The surface covered by this binder, an antibody Fv, lay across helices, loops and a short stretch of strand on a Roadblock/LAMTOR2 domain-containing protein from candidate bacterial phyla. It combined a small hydrophobic patch with polar and positively charged side chains. All structures and binding outcomes here were computed predictions, and none was measured experimentally.

Target sequence: MIERLLQTTGYRGYGVLNEYGAYIEGSYNNDLGSSLGKSIFELKSIIEGSIGPFQITTIRGRDGAIFIACNQNKTYFVHTLRETNYGLVRKILLELVKR

Starting design: VH: EVQLQESGPSLVKPSQTLSLTCSVTGDSITSDDWSWIRKFPGNKLEYMGYIDYDGYIYYHPSLKSRISITRDTSKNQYYLQLNSVTTEDTATYYCARGQLEYWGQGTSVTVSS VL: DIVLTQSPATLSVTPGDSVSLSCRASQSISSFLHWYQQKSHESPRLLIKYASTLESGIPSRFSGSGSGTDFTLSINSVETEDFGMYFCQQLVSLPLTFGGGTKLEIK

Computed backbone of the complex, before any changes:
Amino acid sequence: MIERLLQTTGYRGYGVLNEYGAYIEGSYNNDLGSSLGKSIFELKSIIEGSIGPFQITTIRGRDGAIFIACNQNKTYFVHTLRETNYGLVRKILLELVKR
Amino acid sequence: EVQLQESGPSLVKPSQTLSLTCSVTGDSITSDDWSWIRKFPGNKLEYMGYIDYDGYIYYHPSLKSRISITRDTSKNQYYLQLNSVTTEDTATYYCARGQLEYWGQGTSVTVSS
Amino acid sequence: DIVLTQSPATLSVTPGDSVSLSCRASQSISSFLHWYQQKSHESPRLLIKYASTLESGIPSRFSGSGSGTDFTLSINSVETEDFGMYFCQQLVSLPLTFGGGTKLEIK
Repeated sequence: MIERLLQTTGYRGYGVLNEYGAYIEGSYNNDLGSSLGKSIFELKSIIEGSIGPFQITTIRGRDGAIFIACNQNKTYFVHTLRETNYGLVRKILLELVKR
Repeated sequence: EVQLQESGPSLVKPSQTLSLTCSVTGDSITSDDWSWIRKFPGNKLEYMGYIDYDGYIYYHPSLKSRISITRDTSKNQYYLQLNSVTTEDTATYYCARGQLEYWGQGTSVTVSS
Repeated sequence: DIVLTQSPATLSVTPGDSVSLSCRASQSISSFLHWYQQKSHESPRLLIKYASTLESGIPSRFSGSGSGTDFTLSINSVETEDFGMYFCQQLVSLPLTFGGGTKLEIK
């Protein structure tokens, strides 16, 4: 399933965090992946503290998008360019966290 | 199971607005993305746009100036509005779910005076 | 827009024949291709997703292959209910686009 994600239009990078927020897999080197993972996990905690648990969210910016999808075991984050099929990226991520 | 059903007028006059409804049963429209597609005489298919689970919208660039896609989550319906139609808008219109895995039966629309 | 070119436009066969339908993309779409069947007065029916994954409920005589720009839908031993139109559709980028179709007809 991850292999499909890497082939999506506009794909730039991904990472996977464990239940503690540690970077365990991704396209970034360990230093960058851990730094990004810390920021993503803090954002997830802020969101959940404010509005409760969520499964997926998409943040669209001027130059790209960040997708965050999570279950009780893992948090996935994906960086894309703005010109992506948002529904496709989301569908792949939802399949990954459906477990 | 999930079913999609298009409804609306079969005949629309040039320069008027085409309004179609897609009624969804078997699942909530807040659980996926929902698209409009049309098939012209001669079997050419054109993707028109979608409304996603959060209500964000995509329109095909060639239609952007005259298309509107909206939804009513309380009725589990979503809608197509196409302004200023011409005879070139004559087609069968379909609603579809997701990355087009599920399609409605289609509704034929003729634009004629 | 990504252009999908299907060939042949029409394919005339006898039931029991095995056939292959081609879809070529104007640029790489990786494996992000769906195949549909559409019979007269019906809506499209999804056969193959992501170039090679058979949709649930579709007979195993259908298969898909290819990646990048060249894709093939194969039907082993065509049955009488298989006659109709076949379309490919890319889903790698917006807008989604469709091929012009291949008509599979009885010889």

Residues are numbered sequentially along each chain, not by an antibody scheme. Binder residues carry the label VH or VL, and unlabelled residues belong to the target.

In the starting model, VH formed salt bridges with Arg60 and Lys91 and rested against Arg90, while VL covered Arg4, Gln7, Thr8 and Thr9. Both chains met Asn85 and Leu88. Each trial altered the best design so far, called the parent, and was compared with it.

## Trial 1: VH 53, VL 32 and 91

VH Tyr53Phe, VL Phe32Met and VL Leu91Ser together greatly underperformed the parent in silico. They removed a hydroxyl from the ring against Arg90, replaced the ring touching Arg4, Gln7, Thr8 and Leu88 with a flexible chain, and shrank a residue whose backbone hydrogen-bonded to Asn85. The variant could not be placed reliably, so its contacts were unknown, and it was dropped.

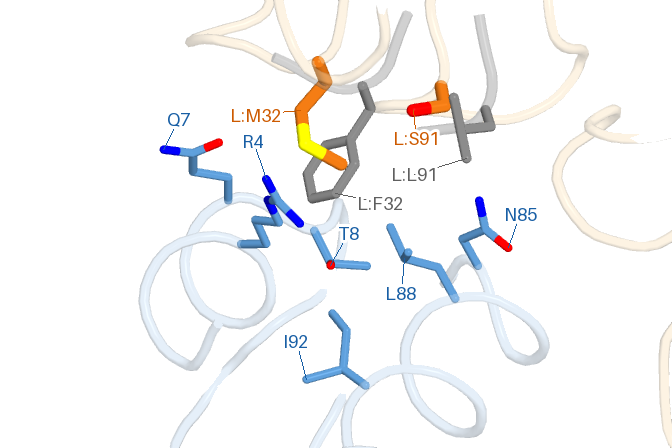
VL Phe32Met and VL Leu91Ser near Arg4, Asn85 and Leu88, with old side chains gray, new ones orange and target residues blue. In every panel, a dashed line is a polar contact in that particular model; the discussion ignores those that don't recur across predictions.

## Trial 2: VH 56, VL 50

VH Tyr56Ile with VL Tyr50Thr was expected to reduce affinity sharply. The tyrosines had lain against Arg60 and Arg4, respectively. Aromatic faces suit arginine's flat, charged end, and short branched side chains may have been poor replacements, though no dependable model emerged to show it. The parent stayed.

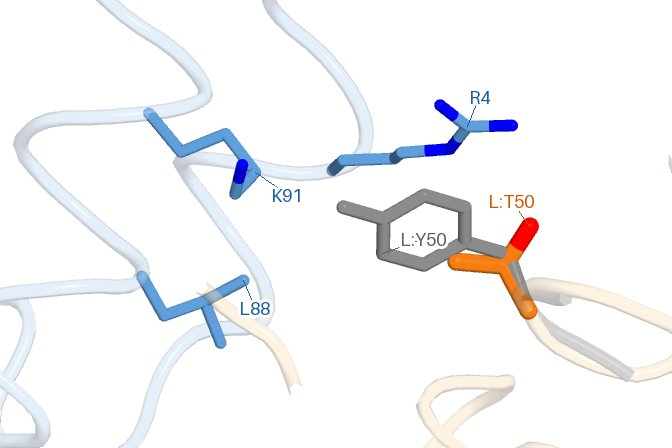
VL Tyr50Thr, overlaid on the parent's pose, near Arg4, Leu88 and Lys91.

## Trial 3: VH 99 and 101

Combining VH Gln99Ser and VH Glu101Gln gave a design that underperformed badly in silico. VH Gln99 had hydrogen-bonded to Asn85 and touched Leu88 and Lys91, while VH Glu101 had formed the salt bridge to Lys91. Serine has less reach and glutamine lacks the charge. Either loss could have mattered, but the discarded variant's position was uncertain.

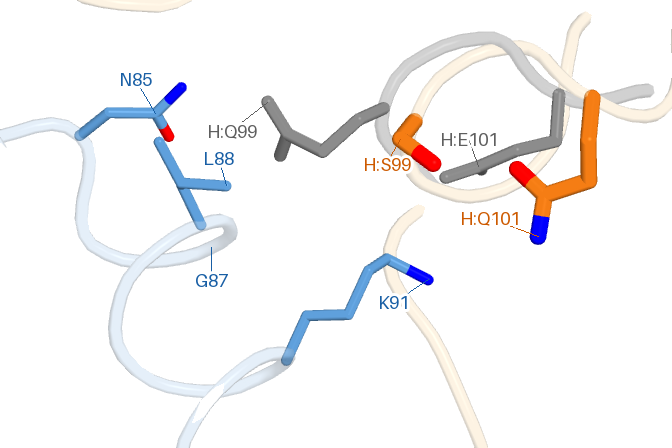
VH Gln99Ser and VH Glu101Gln on the parent's pose, with Asn85, Leu88 and Lys91.

## Trial 4: VH 57 and 99

VH Ile57Lys and VH Gln99Asn were expected to reduce affinity and were not kept. Neither residue at VH 57 made a lasting target contact. VH Asn99, one methylene shorter than glutamine, preserved the hydrogen bond to Asn85 but lost Leu88 and Lys91. That lost packing was the likelier cause, although the added lysine could not be excluded.

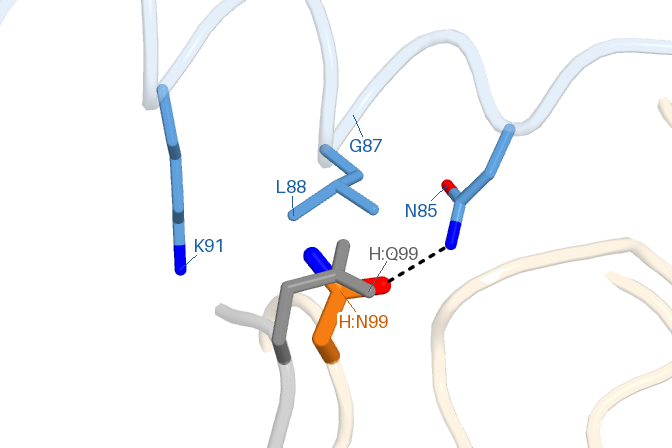
VH Gln99Asn beside Asn85, Gly87, Leu88 and Lys91.

## Trial 5: VH 33, 99 and 101

With VH Asp33Trp, VH Gln99Lys and VH Glu101Gln, the design underperformed by a wide margin in silico. VH Asp33 had only grazed Gly87 and Arg90, whereas the other two had engaged the region around Lys91. No reliable complex resulted. Removing two acids and adding a lysine plausibly clashed with this positive surface, and the parent was retained.

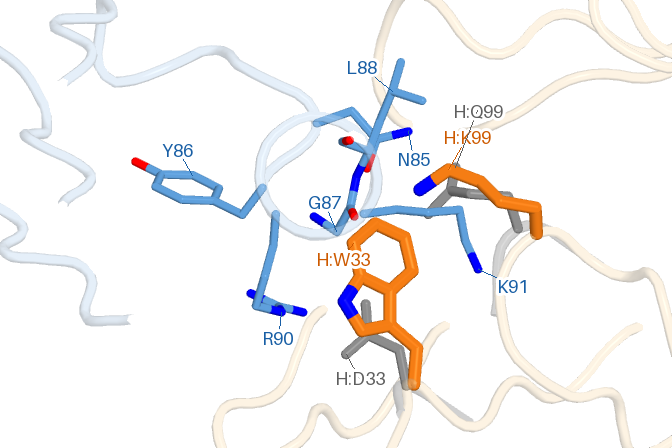
VH Gln99Lys and VH Asp33Trp, placed on the parent's pose, near Asn85, Arg90 and Lys91.

## Trial 6: VL 32 and 92

VL Phe32Ser plus VL Val92Leu was expected to reduce affinity greatly. Where phenylalanine had spanned Arg4, Gln7, Thr8 and Leu88, serine merely brushed Leu88. VL Leu92 leaned on Thr8 but lacked valine's backbone hydrogen bond to Thr9. Both losses may have contributed, and neither substitution was kept.

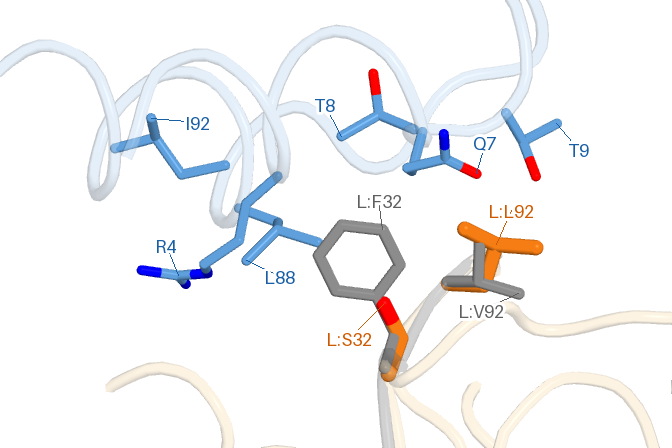
VL Val92Leu and VL Phe32Ser with Arg4, Gln7, Thr8, Thr9 and Leu88.

## Trial 7: VL 50 and 91

VL Tyr50Trp and VL Leu91Tyr together outperformed the parent in silico. VL Tyr50 had rested on Arg4 alone, and the larger tryptophan also reached Leu88 and Ile92. VL Tyr91 kept the backbone hydrogen bond to Asn85 and added packing against Leu88. Fuller burial of the hydrophobic patch probably explained the gain, though neither substitution was tested alone. Both entered the new parent.

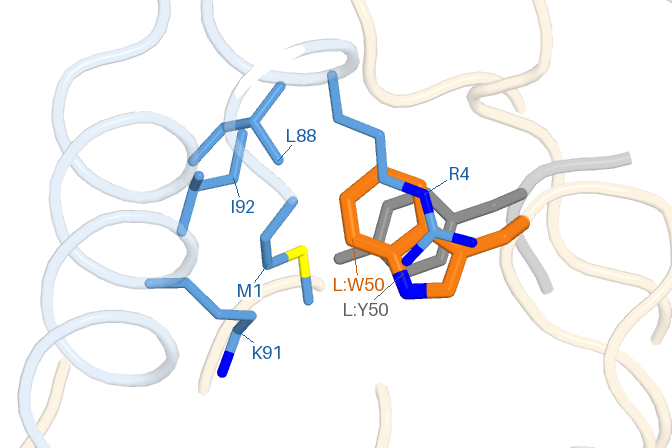
VL Tyr50Trp among Met1, Arg4, Leu88, Lys91 and Ile92.

## Trial 8: VH 53, VL 30

VH Tyr53Asp and VL Ser30Asp were expected to reduce affinity steeply. The tyrosine had lain against Arg90 and the serine against Gln7. An acid near arginine might seem attractive, but aspartate offers little packing surface in place of a ring. Without a trustworthy model this remained conjecture, and the pair was set aside.

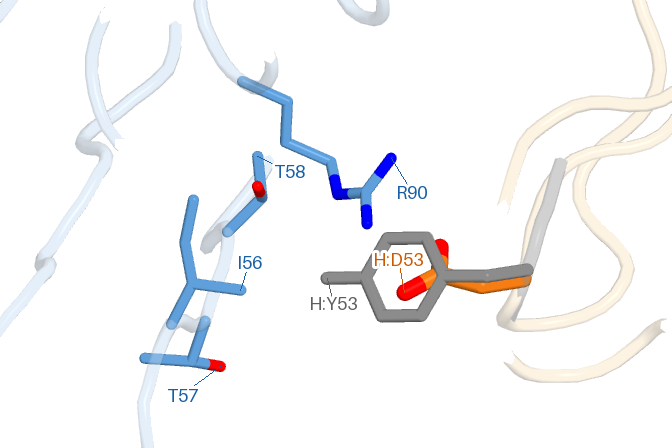
VH Tyr53Asp, superimposed on the parent's pose, near Thr58 and Arg90.

## Trial 9: VH 33, VL 30 and 53

The design carrying VH Asp33Gly, VL Ser30Ala and VL Thr53Lys strongly underperformed in silico. In this parent, VH Asp33 formed a salt bridge with Arg90, VL Ser30 touched Gln7, and VL Thr53 skimmed Arg4. Deleting the bridge and putting lysine near arginine may both have worsened the charge match. The new contacts were unresolved, and the parent stood.

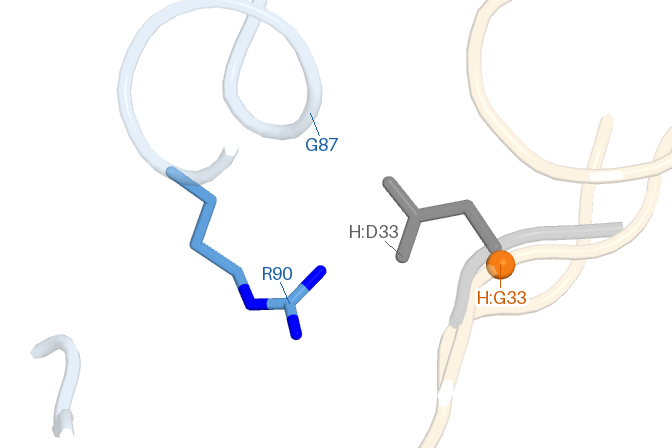
VH Asp33Gly on the parent's pose, beside Gly87 and Arg90.

## Trial 10: VH 31, VL 32

For VH Ser31Asn with VL Phe32Tyr, a large reduction in affinity was expected. VH Ser31 had scarcely reached Arg90, while VL Phe32 had sat among Arg4, Gln7, Thr8 and Leu88. An added hydroxyl can be costly to bury, but the variant's placement was too doubtful to establish a cause. It went no further.

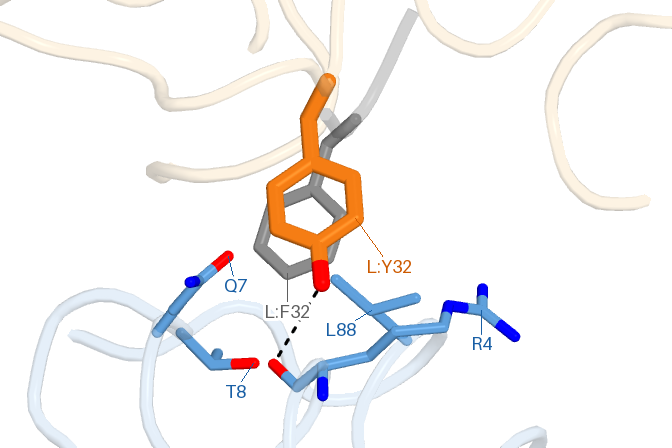
VL Phe32Tyr with Arg4, Gln7, Thr8 and Leu88.

## Trial 11: VL 91 and 92

VL Tyr91Trp and VL Val92Ile underperformed the parent in silico and were dropped. Both positions kept their backbone hydrogen bonds, to Asn85 and Thr9 respectively, and VL Trp91 still touched Leu88. However, VL Trp50 lost its own contact with Leu88, suggesting that extra bulk at one position had disturbed packing at another.

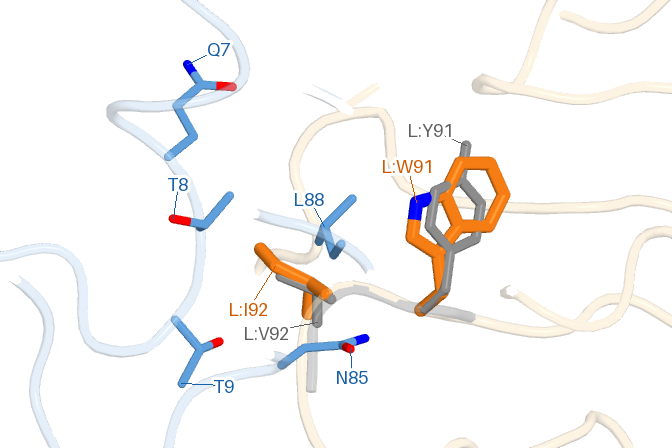
VL Val92Ile and VL Tyr91Trp near Thr8, Thr9, Asn85 and Leu88.

## Trial 12: VH 50, VL 30 and 32

Together, VH Tyr50Ser, VL Ser30Asp and VL Phe32Trp were expected to reduce affinity severely. VH Tyr50 had made only glancing contact with Tyr86, and both VL residues had touched Gln7. Tryptophan may have been too large for the phenylalanine's site, but no credible arrangement emerged to separate the effects. The parent was unchanged.

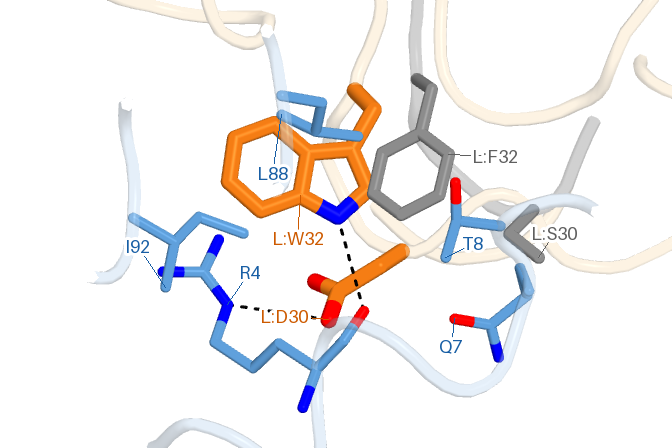
VL Phe32Trp and VL Ser30Asp beside Arg4, Gln7, Thr8 and Leu88.

## Trial 13: VH 52, VL 30

VH Asp52Glu with VL Ser30Ala was expected to enhance affinity. Aspartate had formed a salt bridge with Arg60 alone, whereas the longer glutamate bridged both Arg60 and Arg90. VL Ala30 touched Gln7 as serine had, so that contact needed no hydroxyl. Elsewhere, VH Gln99 lost its packing against Lys91. The added bridge may have outweighed this loss, and both substitutions were carried forward.

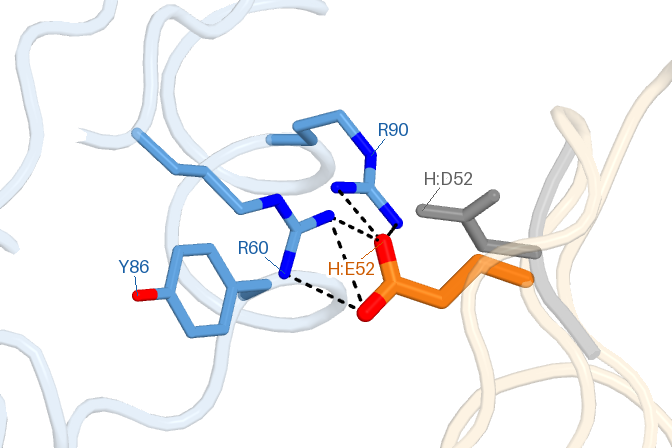
VH Asp52Glu with Arg60, Tyr86 and Arg90.

## Trial 14: VH 56 and 99, VL 50

VH Tyr56Glu, VH Gln99His and the reversion VL Trp50Tyr heavily underperformed in silico. They removed the ring against Arg60, the amide bonded to Asn85, and the indole spanning Arg4, Leu88 and Ile92. With so much altered and no reliable placement, the decline could not be assigned to one substitution. None was retained.

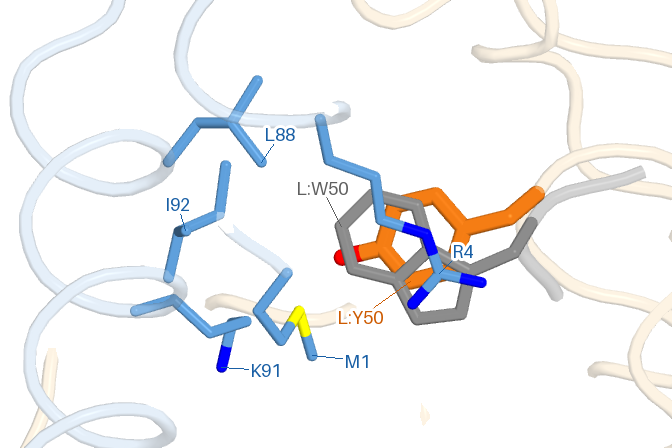
VL Trp50Tyr, overlaid on the parent's pose, near Arg4, Leu88 and Ile92.

## Trial 15: VH 33, VL 91

VH Asp33Asn and VL Tyr91Glu were expected to reduce affinity greatly, so the parent remained. Neutral VH Asn33 lost the salt bridge to Arg90 and only grazed it and Gly87. VL Glu91 kept the backbone bond to Asn85 and the Leu88 contact, but set a charge against a hydrophobic side chain, probably at a cost. Meanwhile, VL Phe32 gained contact with Ile92 and VH Gln99 lost Leu88.

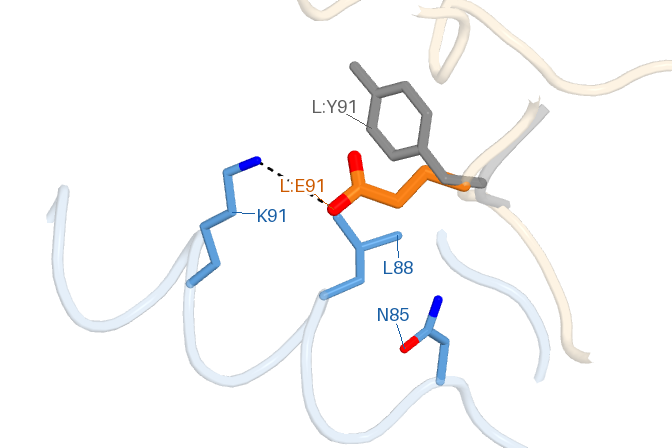
VL Tyr91Glu beside Asn85, Leu88 and Lys91.

## Trial 16: VH 53 and 56

Pairing VH Tyr53Asn with VH Tyr56Asn produced a variant that far underperformed in silico. VH Asn53 hardly reached Arg90, against which tyrosine had packed. VH Asn56 still met Arg60, but the binder shifted on the target. The rings had probably helped to seat VH on these arginines, and they stayed in the parent.

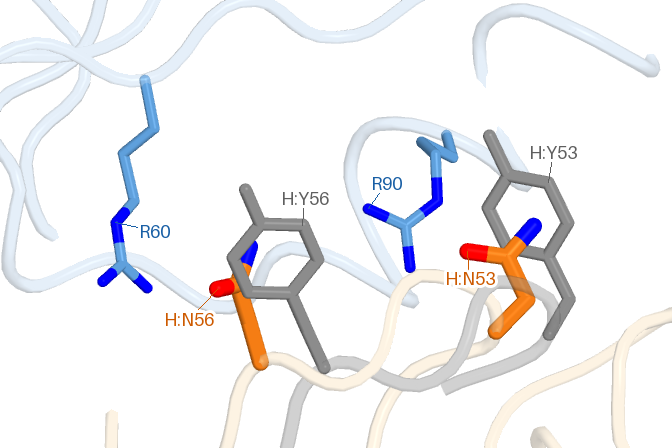
VH Tyr53Asn and VH Tyr56Asn with Arg60 and Arg90.

## Trial 17: VH 29, 52 and 53

VH Ile29Val, the reversion VH Glu52Asp and VH Tyr53Trp outperformed the parent in silico, and all were kept. VH 29 had no persistent target contact before or after. VH Asp52 bridged only Arg60, and VH Asp33 also lost its salt bridge to Arg90. In exchange, VH Trp53 extended the tyrosine's packing from Arg90 to Tyr86 and Gly87, and VH Ser31 gained a backbone hydrogen bond to Arg90. These gains apparently outweighed the lost bridges, though no substitution was isolated.

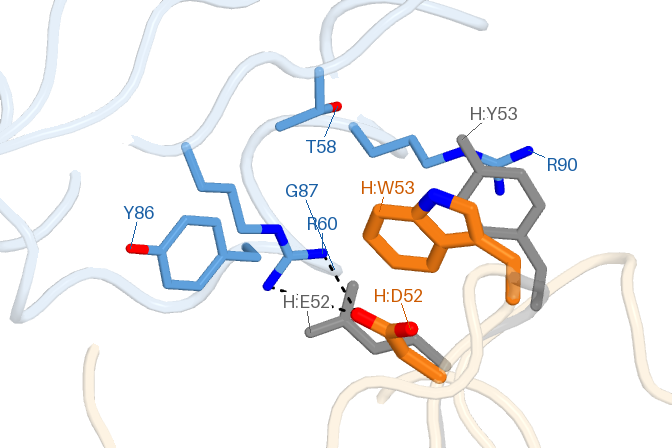
VH Tyr53Trp and VH Glu52Asp near Arg60, Tyr86, Gly87 and Arg90.

## The resulting interface

The design from trial 17 was the best overall and far outperformed the start in silico. It carried VH Ile29Val, VH Tyr53Trp, VL Ser30Ala, VL Tyr50Trp and VL Leu91Tyr, and its interface was modelled with confidence.

Final design: VH: EVQLQESGPSLVKPSQTLSLTCSVTGDSVTSDDWSWIRKFPGNKLEYMGYIDWDGYIYYHPSLKSRISITRDTSKNQYYLQLNSVTTEDTATYYCARGQLEYWGQGTSVTVSS VL: DIVLTQSPATLSVTPGDSVSLSCRASQSIASFLHWYQQKSHESPRLLIKWASTLESGIPSRFSGSGSGTDFTLSINSVETEDFGMYFCQQYVSLPLTFGGGTKLEIK

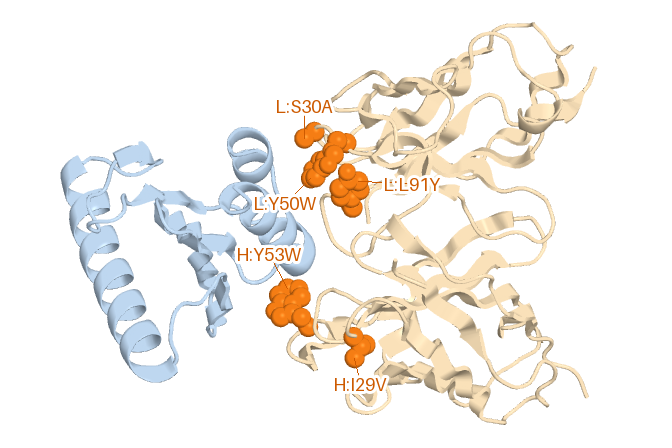
The whole final complex, with the target pale blue, the binder pale orange and side chains that differ from the start as orange spheres.

The predictions favored aromatic cover over the target's hydrophobic patch and arginines: VL Trp50 across Arg4, Leu88, Lys91 and Ile92, VL Phe32 and VL Tyr91 around Leu88, VH Trp53 on Tyr86, Gly87 and Arg90, and VH Tyr56 on Arg60. The favored designs also kept an acid at VH 52 for Arg60, VH Glu101 for Lys91, and VH Gln99 for Asn85 and Leu88. A small neutral residue at VL 30 met Gln7, while VL 91 and VL 92 made backbone hydrogen bonds to Asn85 and Thr9.

The predictions disfavored replacing interface rings with small or charged side chains, adding lysine against this positive surface, and altering VL Phe32 or VH Gln99. Size alone was no guide, since variants with tryptophan at VL 32 or VL 91 underperformed. Because every trial combined substitutions, these preferences were better supported as patterns than as verdicts on single residues.